# Designing a minibinder against a Lactobacillales response regulator

The starting design is a 71-residue minibinder that lays two helices against its target, a response regulator from Lactobacillales (possibly a single domain of it). All structures and outcomes here are computed, and no experiment supports any judgment about binding.

Target sequence: MINIFICEDNLIQRTKLETIIQNFLLMEDLEMQIVLSTANPNEILAHLQRHPQSKSIFFLDIDLNHTLNGIQLGAKIRDLCIYSKIIFITTHSELAPLTFKYKVEAMDYIIKDDPTELAVRVKEALIQAKKHYLSEHKEDNTHIRLRVGNQIRLFLLKEIMFIETAPASHKLILHLTNSFIEFYGKITDIEKLSPDFLRVHKSFVANQKNIIQIDTKNRCLTFKNGETCWASVRKLSQLNRTFAEK

Starting binder sequence: GLSPEERYEKRRREVRKHVRDLFRDMVQDMREHGGSDEDIESFSRMMREHLKRRYPDFAKDIDEVMDAILQ

The two are predicted to dock like this:
Amino acid sequence: MINIFICEDNLIQRTKLETIIQNFLLMEDLEMQIVLSTANPNEILAHLQRHPQSKSIFFLDIDLNHTLNGIQLGAKIRDLCIYSKIIFITTHSELAPLTFKYKVEAMDYIIKDDPTELAVRVKEALIQAKKHYLSEHKEDNTHIRLRVGNQIRLFLLKEIMFIETAPASHKLILHLTNSFIEFYGKITDIEKLSPDFLRVHKSFVANQKNIIQIDTKNRCLTFKNGETCWASVRKLSQLNRTFAEK
Amino acid sequence: GLSPEERYEKRRREVRKHVRDLFRDMVQDMREHGGSDEDIESFSRMMREHLKRRYPDFAKDIDEVMDAILQ
Repeated sequence: MINIFICEDNLIQRTKLETIIQNFLLMEDLEMQIVLSTANPNEILAHLQRHPQSKSIFFLDIDLNHTLNGIQLGAKIRDLCIYSKIIFITTHSELAPLTFKYKVEAMDYIIKDDPTELAVRVKEALIQAKKHYLSEHKEDNTHIRLRVGNQIRLFLLKEIMFIETAPASHKLILHLTNSFIEFYGKITDIEKLSPDFLRVHKSFVANQKNIIQIDTKNRCLTFKNGETCWASVRKLSQLNRTFAEK
Repeated sequence: GLSPEERYEKRRREVRKHVRDLFRDMVQDMREHGGSDEDIESFSRMMREHLKRRYPDFAKDIDEVMDAILQ
């Protein structure tokens, strides 16, 4: 869920922007919501201090009739939420250079001259912000599909530590954060299911994102859940180069 | 199908083969890449502990198989 904030001191202009955004969200199902629409920049800052890690989009007027103007507010928002998406909507075309001076790194600077153009530019900004947030957070929701018995089951990629061969022919063991599951499969097929998977030994495929320790002497990899598996010398060398670059 | 005794013996053979193949391969890899007898001993202790936690019913079999490879 992506949170939308509006800061505009003029009630008519604020309501107009709310309506444009709300109508678009009803049509497009972007998983976004307006959480605060206010004339007071301090309400936005207070909300961010209570919720510092929210995915957020800010629509700010520059002329807020307040001790903080919209550019100063944008700079404070950027300091609190480095990855936030900031859009200025204003009548002041001449103030755009100040956004660079204050290093706000705004997505867009929209002039309020034409209501039809305003609606188009706001919709484009929402779509662009969604694309940016999708690229940053795709990993948290990635699933792997595996046949377990007669069912296709979905497993969160981030919950997978490693997969190993089982004693029984054509069986594998999937190691998850808090459990493990036996299933039929070929380990060579498993290594292809994600770019995060590395075949560390002919019997082991590791999720590289969940390795927390590499013990080169004992050929041992330790995962976030405390479990271990083993790797060949060649794969340990590859992992050490990759792990050092993180 | 198989009787309980036959299922147990099949599982025992599977575990023994699995342990043999895995441990032999790892020891060979260590020796080919400069692993000392001390390094192999340390690795063997770690792997024996792990395998016994995974296959507790076959702890004696695990010792027998790994001891034979270390000779």

Residues numbered up to 71 below are the binder's, and higher numbers are the target's. On binder helix 1, Glu14, Val15 and His18 gather around the target's Pro167 loop. Leu22 rests on Phe204, and Met26 on His201, Arg219 and Trp230. Asp25 and Asp29 form salt bridges with Lys202 and Arg219, respectively. Helix 2 runs past the target's Lys217 and Asn218, covers Trp230 with Phe43, Met47 and His50, and pairs Arg54 with Glu164.

Each variant is compared with the parent sequence, the best design up to that point.

## 1. Positions 14, 25 and 46

What follows from changing glutamate 14 to tryptophan, aspartate 25 to glutamate and methionine 46 to leucine?

The calculation strongly disfavors the variant and finds no reliable placement for it. In the parent, Glu14 lies against the target's Pro167 and Ala168, Asp25 engages His201 and Lys202, and Met46 touches Asn218 and Cys220. A bulky tryptophan might crowd the loop, but without a dependable structure no edit can be singled out.

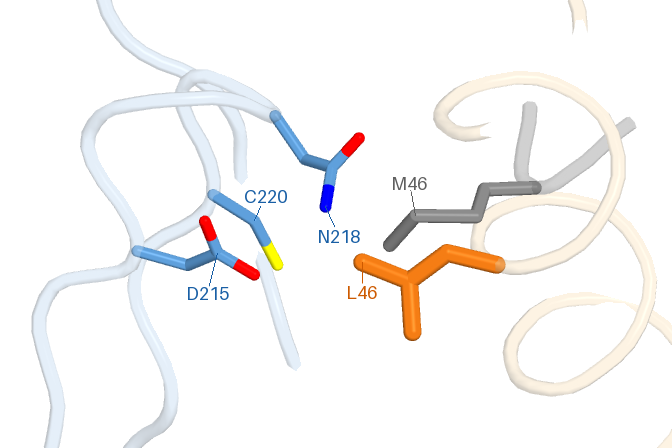
Methionine 46 to leucine near the target's Asp215, Asn218 and Cys220, with the old side chain gray, the new one orange and target residues blue. The close-ups each come from a single predicted structure, whose polar contacts are dashed; the text follows the consensus of the predictions, so the two can differ.

## 2. Positions 11, 14 and 25

How does the design fare with arginine 11 to glutamate, glutamate 14 to aspartate and aspartate 25 to glutamate?

This combination is disfavored. Glu11 gives up arginine's faint contact with the target, and the shorter Asp14 reaches Pro167 but not Ala168. Glu25 keeps the salt bridge to Lys202 yet loses the hydrogen bond to His201, suggesting that length matters here as well as charge.

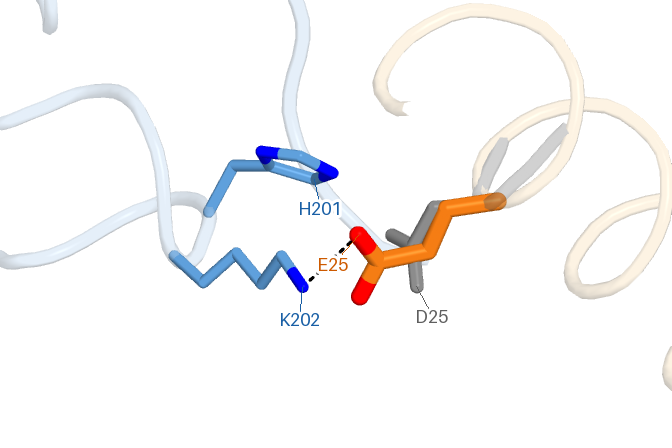
Aspartate 25 to glutamate beside the target's His201 and Lys202.

## 3. Positions 29, 42 and 43

What about aspartate 29 to glycine, serine 42 to glutamate and phenylalanine 43 to glutamine?

The calculation disfavors them together. Gly29 bonds to the target's Arg219 through its backbone, but the salt bridge and the bond to Val233 are gone. Glu42 loses serine's hydrogen bond to Asn218. Gln43 touches Asn218 and trades packing on Trp230 for a hydrogen bond, which apparently does not make up the losses.

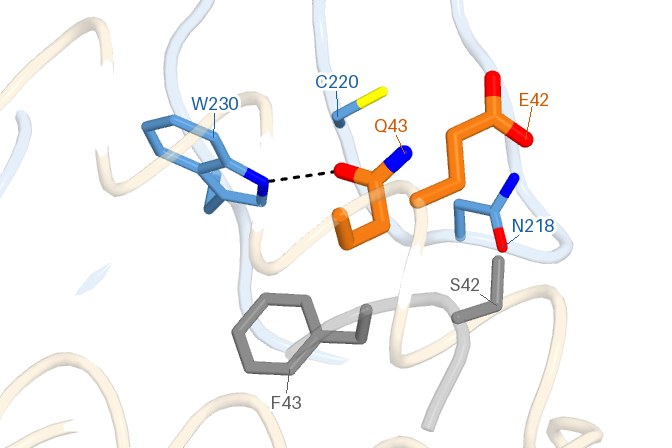
Phenylalanine 43 to glutamine and serine 42 to glutamate, with the target's Asn218, Cys220 and Trp230.

## 4. Position 35

What does glycine 35 to glutamine do in the loop between the helices?

It is favored, and the variant becomes the parent sequence. Glycine made no lasting contact, whereas glutamine's amide hydrogen-bonds to the target's Arg219 and the backbone of Lys217. The binder's Phe43 also gains a backbone hydrogen bond with Asn218, while Asp29 slips off Ser232. This lone edit probably helps by anchoring an unused loop.

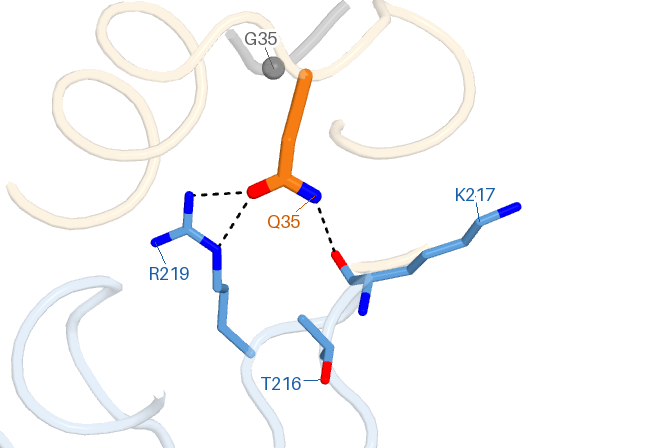
Glycine 35 to glutamine near the target's Thr216, Lys217 and Arg219.

## 5. Position 14

Does glutamate 14 to glutamine matter?

The calculation is indifferent, so the parent stays. Glutamine is similar in size and lies on the target's Pro167 and Ala168 just as glutamate does. The negative charge seems dispensable.

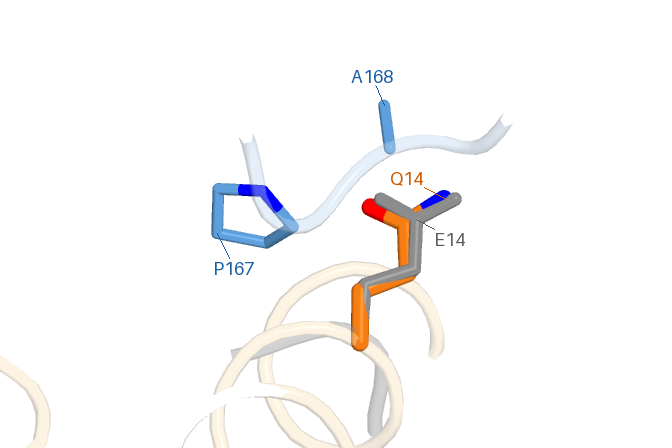
Glutamate 14 to glutamine against the target's Pro167 and Ala168.

## 6. Positions 26, 43 and 46

How do methionine 26 to isoleucine, phenylalanine 43 to tyrosine and methionine 46 to proline fare?

They are heavily disfavored. Ile26 keeps the target's His201 but no longer reaches Arg219 or Trp230. Tyr43 still lies on Trp230, though its backbone bond to Asn218 is lost. Pro46 leaves Asn218 and Cys220 and only grazes Trp230. Lacking a backbone amide hydrogen, proline may also disrupt helix 2.

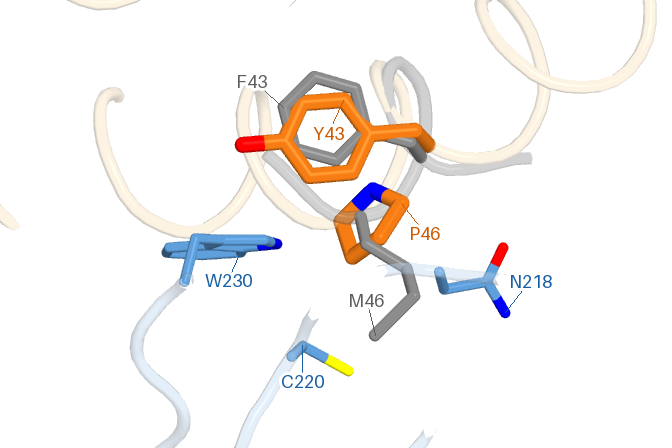
Phenylalanine 43 to tyrosine and methionine 46 to proline, with the target's Asn218, Cys220 and Trp230.

## 7. Positions 29, 30 and 43

What comes of aspartate 29 to glutamate, methionine 30 to phenylalanine and phenylalanine 43 to tyrosine?

The result is disfavored. Glu29 keeps its charge and its bond to the target's Val233 backbone, yet forms no salt bridge with Arg219. Phe30 adds contact with Asn218, while Tyr43 again lacks the backbone bond there. Elsewhere Asp25 lets go of His201. These polar losses may outweigh a new salt bridge between Asp39 and Lys217.

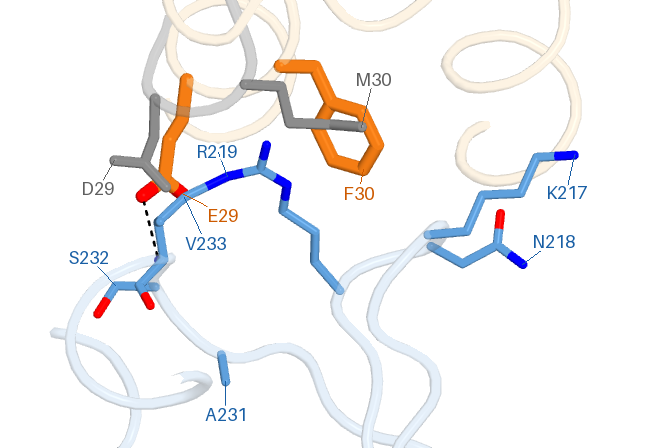
Aspartate 29 to glutamate and methionine 30 to phenylalanine, near the target's Asn218, Arg219, Ser232 and Val233.

## 8. Positions 26, 50 and 54

What is the effect of methionine 26 to phenylalanine, histidine 50 to lysine and arginine 54 to methionine?

The calculation favors this set, and all three edits pass into the parent sequence. Phe26 leaves the target's Arg219 and settles among His201, Phe204, Trp230 and Ala231, a largely aromatic patch that suits a ring. Lys50 stays on Trp230, bonds to the Thr228 backbone and takes over the Glu164 salt bridge from position 54, where methionine makes only light contact. The credit belongs to the group.

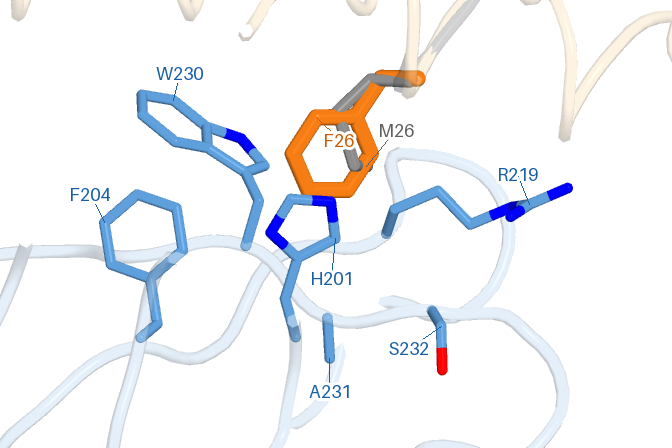
Methionine 26 to phenylalanine among the target's His201, Phe204, Trp230 and Ala231.

## 9. Positions 26, 42 and 50

Where do phenylalanine 26 to aspartate, serine 42 to histidine and lysine 50 to glutamate lead?

They are disfavored by a wide margin. Asp26 hydrogen-bonds to the target's His201 but abandons the rest of the patch. His42 touches Asn218 without serine's hydrogen bond. Glu50 loses the Glu164 salt bridge and sits near the like-charged Glu227. Placing acids on hydrophobic and acidic surfaces is probably costly, and Asp29 loses its salt bridge too.

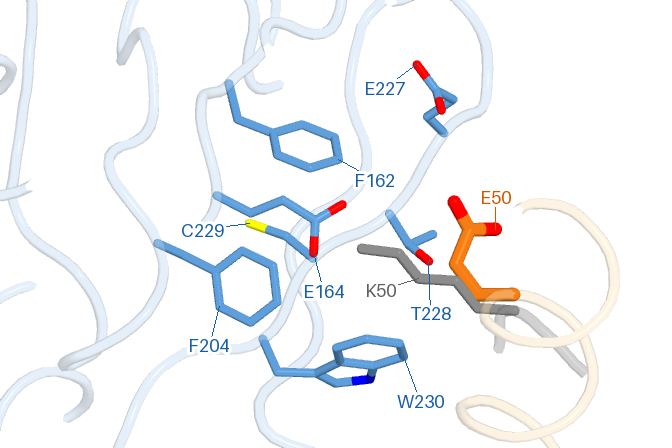
Lysine 50 to glutamate near the target's Glu164, Glu227 and Trp230.

## 10. Positions 11, 15 and 30

What happens with arginine 11 to phenylalanine, valine 15 to isoleucine and methionine 30 to glutamine?

The calculation disfavors the variant, although the local contacts reveal little: Phe11 and Ile15 lie on the target's Pro167, and Gln30 stays on Arg219. The cost may be indirect, since the Asp29 and Lys50 salt bridges vanish along with Gln35's bond to Lys217.

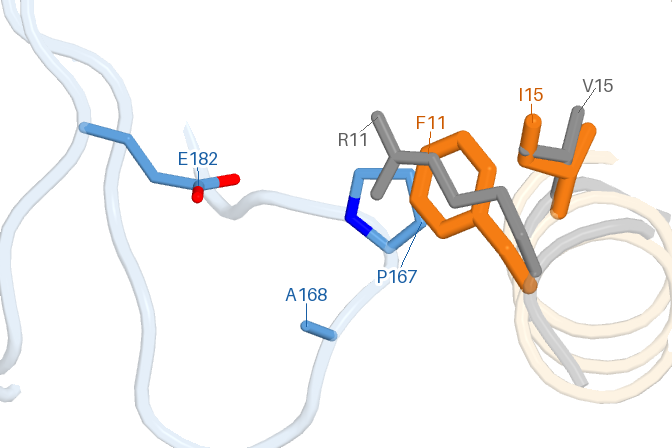
Arginine 11 to phenylalanine and valine 15 to isoleucine, with the target's Pro167, Ala168 and Glu182.

## 11. Positions 18, 35 and 42

How does the calculation treat histidine 18 to aspartate, glutamine 35 to tryptophan and serine 42 to threonine?

It strongly disfavors them, and no trustworthy complex emerges. In the parent, His18 covers the target's Thr165, Ala166 and Pro167, Gln35 bonds to Lys217 and Arg219, and Ser42 bonds to Asn218. Tryptophan is unlikely to reproduce glutamine's hydrogen bonds, but any of the edits could be responsible.

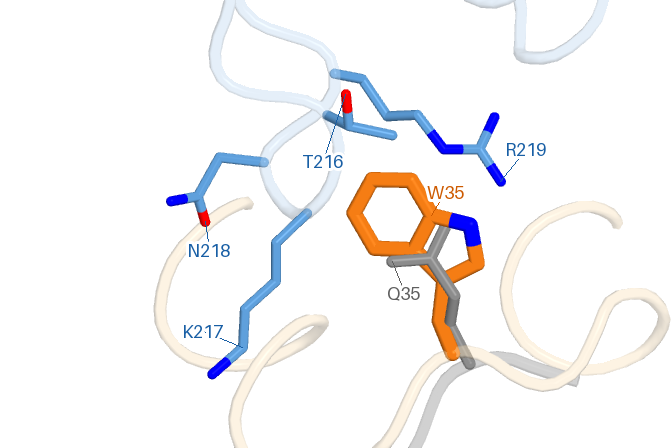
Glutamine 35 to tryptophan, overlaid on the parent's pose near the target's Lys217 and Arg219.

## 12. Positions 14, 29 and 50

What results from glutamate 14 to methionine, aspartate 29 to tyrosine and lysine 50 to tryptophan?

This variant is sharply disfavored, and its position on the target is uncertain. Met14 replaces a residue lying on the Pro167 loop, while Tyr29 and Trp50 remove the charges that paired with the target's Arg219 and Glu164. Losing those pairings is a plausible cause, though no firm structure confirms it.

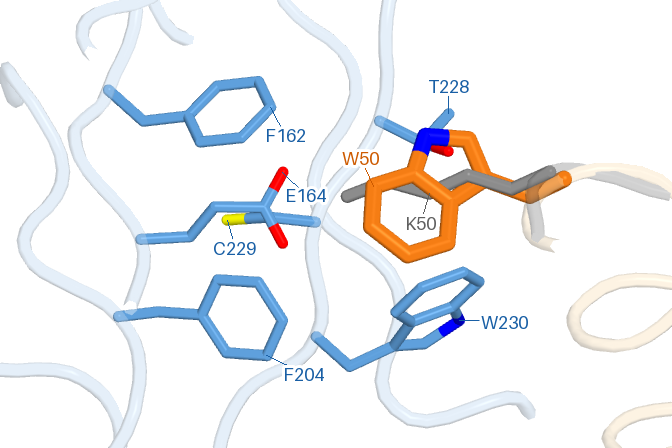
Lysine 50 to tryptophan, overlaid on the parent's pose near the target's Phe162, Glu164 and Trp230.

## 13. Positions 26, 46 and 50

What about phenylalanine 26 to methionine, methionine 46 to arginine and lysine 50 to tyrosine?

The calculation has no clear preference, and the parent is kept. Met26 touches the target's Arg219 and Trp230 but leaves the rest of the aromatic patch. Arg46 stays against Asn218. Tyr50 lies on Trp230 and hydrogen-bonds to Glu164, suggesting that a neutral donor can stand in for lysine, at least in this combination.

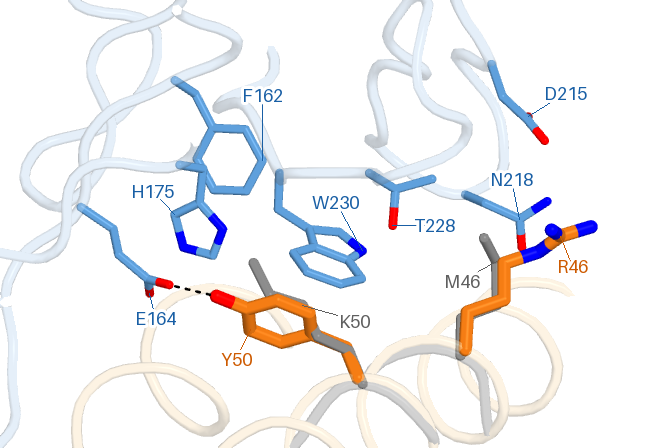
Lysine 50 to tyrosine and methionine 46 to arginine, with the target's Glu164, Asn218 and Trp230.

## 14. Position 50

Does lysine 50 to arginine make a difference?

It is neither favored nor disfavored, and lysine remains. Arginine preserves the contacts with the target's Glu164, Thr228 and Trp230. Its added packing on Phe162 brings no evident benefit, so either long, basic side chain appears to serve.

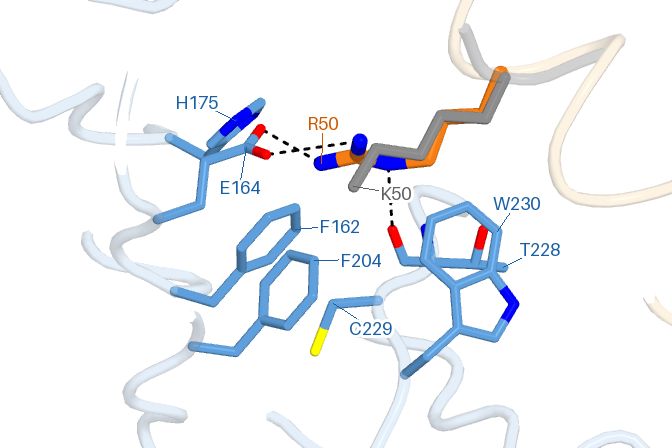
Lysine 50 to arginine among the target's Phe162, Glu164, Thr228 and Trp230.

## 15. Positions 14, 43 and 46

What follows from glutamate 14 to glutamine, phenylalanine 43 to methionine and methionine 46 to leucine?

The variant is favored by the calculation and becomes the parent sequence. Gln14 keeps the same loop contacts. Met43 shifts from the target's Trp230 to Asn218, packing there and restoring the backbone hydrogen bond. Leu46 keeps Asn218 but leaves Cys220, and Lys50 loses its bond to Thr228. Since Gln14 made no difference alone in an earlier parent, the gain probably comes from the helix 2 pair fitting around Asn218.

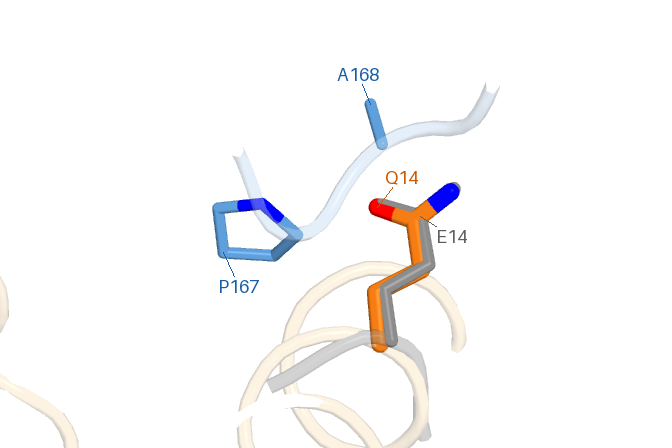
Glutamate 14 to glutamine beside the target's Pro167 and Ala168.

## 16. Position 15

What does valine 15 to isoleucine do alone?

The calculation rates the two about equally, so valine stays. Both branched, nonpolar side chains rest on the target's Pro167, and the extra carbon finds no new partner. This hints that Ile15 was not the problem in variant 10.

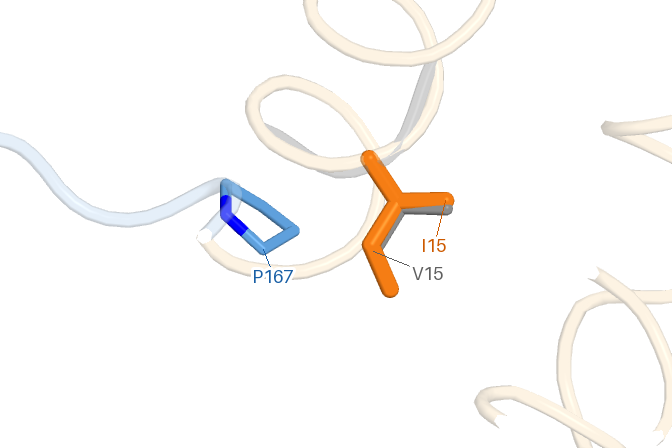
Valine 15 to isoleucine against the target's Pro167.

## 17. Position 29

How does aspartate 29 to phenylalanine fare?

It is strongly disfavored. The ring lies against the target's Arg219 and Val233 but can form neither the salt bridge nor the hydrogen bond. The binder's Phe26 also comes away from His201, Phe204 and Ala231. This single edit suggests that Asp29 helps hold helix 1 in place, consistent with every variant that replaced it being disfavored.

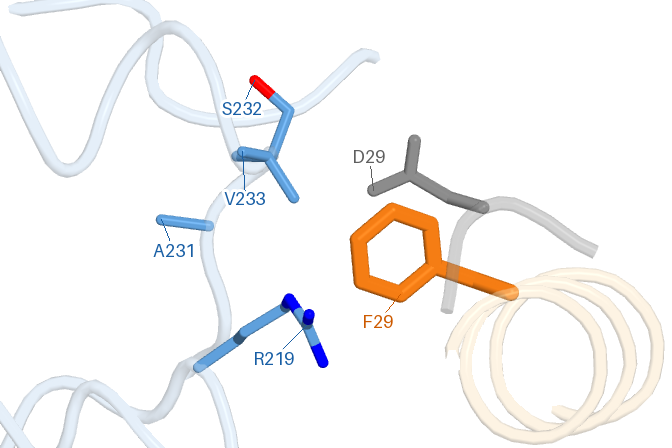
Aspartate 29 to phenylalanine near the target's Arg219, Ala231, Ser232 and Val233.

## The resulting design

Variant 15 is the best overall, strongly favored over the start and with a confidently predicted interface. It differs from the start at Gln14, Phe26, Gln35, Met43, Leu46, Lys50 and Met54, the last now resting on the target's Ile173, His175 and Phe180.

Final binder sequence: GLSPEERYEKRRRQVRKHVRDLFRDFVQDMREHGQSDEDIESMSRLMREKLKRMYPDFAKDIDEVMDAILQ

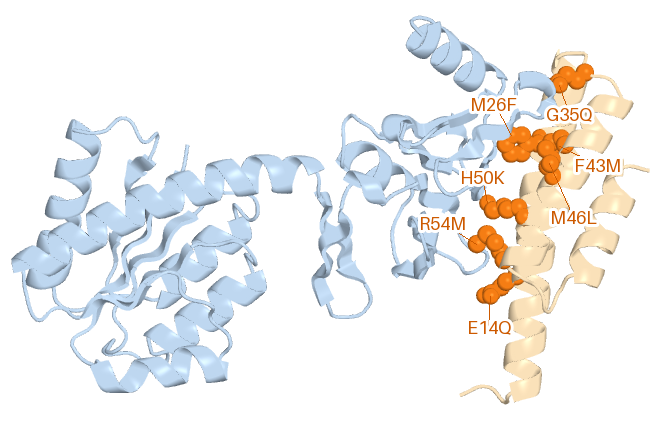
The whole final complex, with the target pale blue, the binder pale orange and side chains that differ from the start as orange spheres.

## What this target wants

The predictions favor a hydrophobic center with well-placed polar anchors. Binder Leu22, Phe26 and Met47 cover the target's Phe204 and Trp230, and methionine can serve at 26 in some combinations. The clearest single-edit evidence supports aspartate at 29, facing Arg219 and Val233, and glutamine at 35, bonding to Lys217 and Arg219.

Position 50 suits a long side chain that lies on Trp230 and pairs with Glu164: lysine, arginine or possibly tyrosine. Evidence from grouped edits supports Asp25 beside His201 and Lys202, and Ser42, Met43 and Leu46 around Asn218. Near Pro167, glutamate or glutamine serves at 14, and valine or isoleucine at 15.

The predictions argue against replacing Asp29, even with glutamate. Less certainly, because these edits came in groups, they argue against acids at 26 or 50, proline within helix 2, and tryptophan at 14, 35 or 50.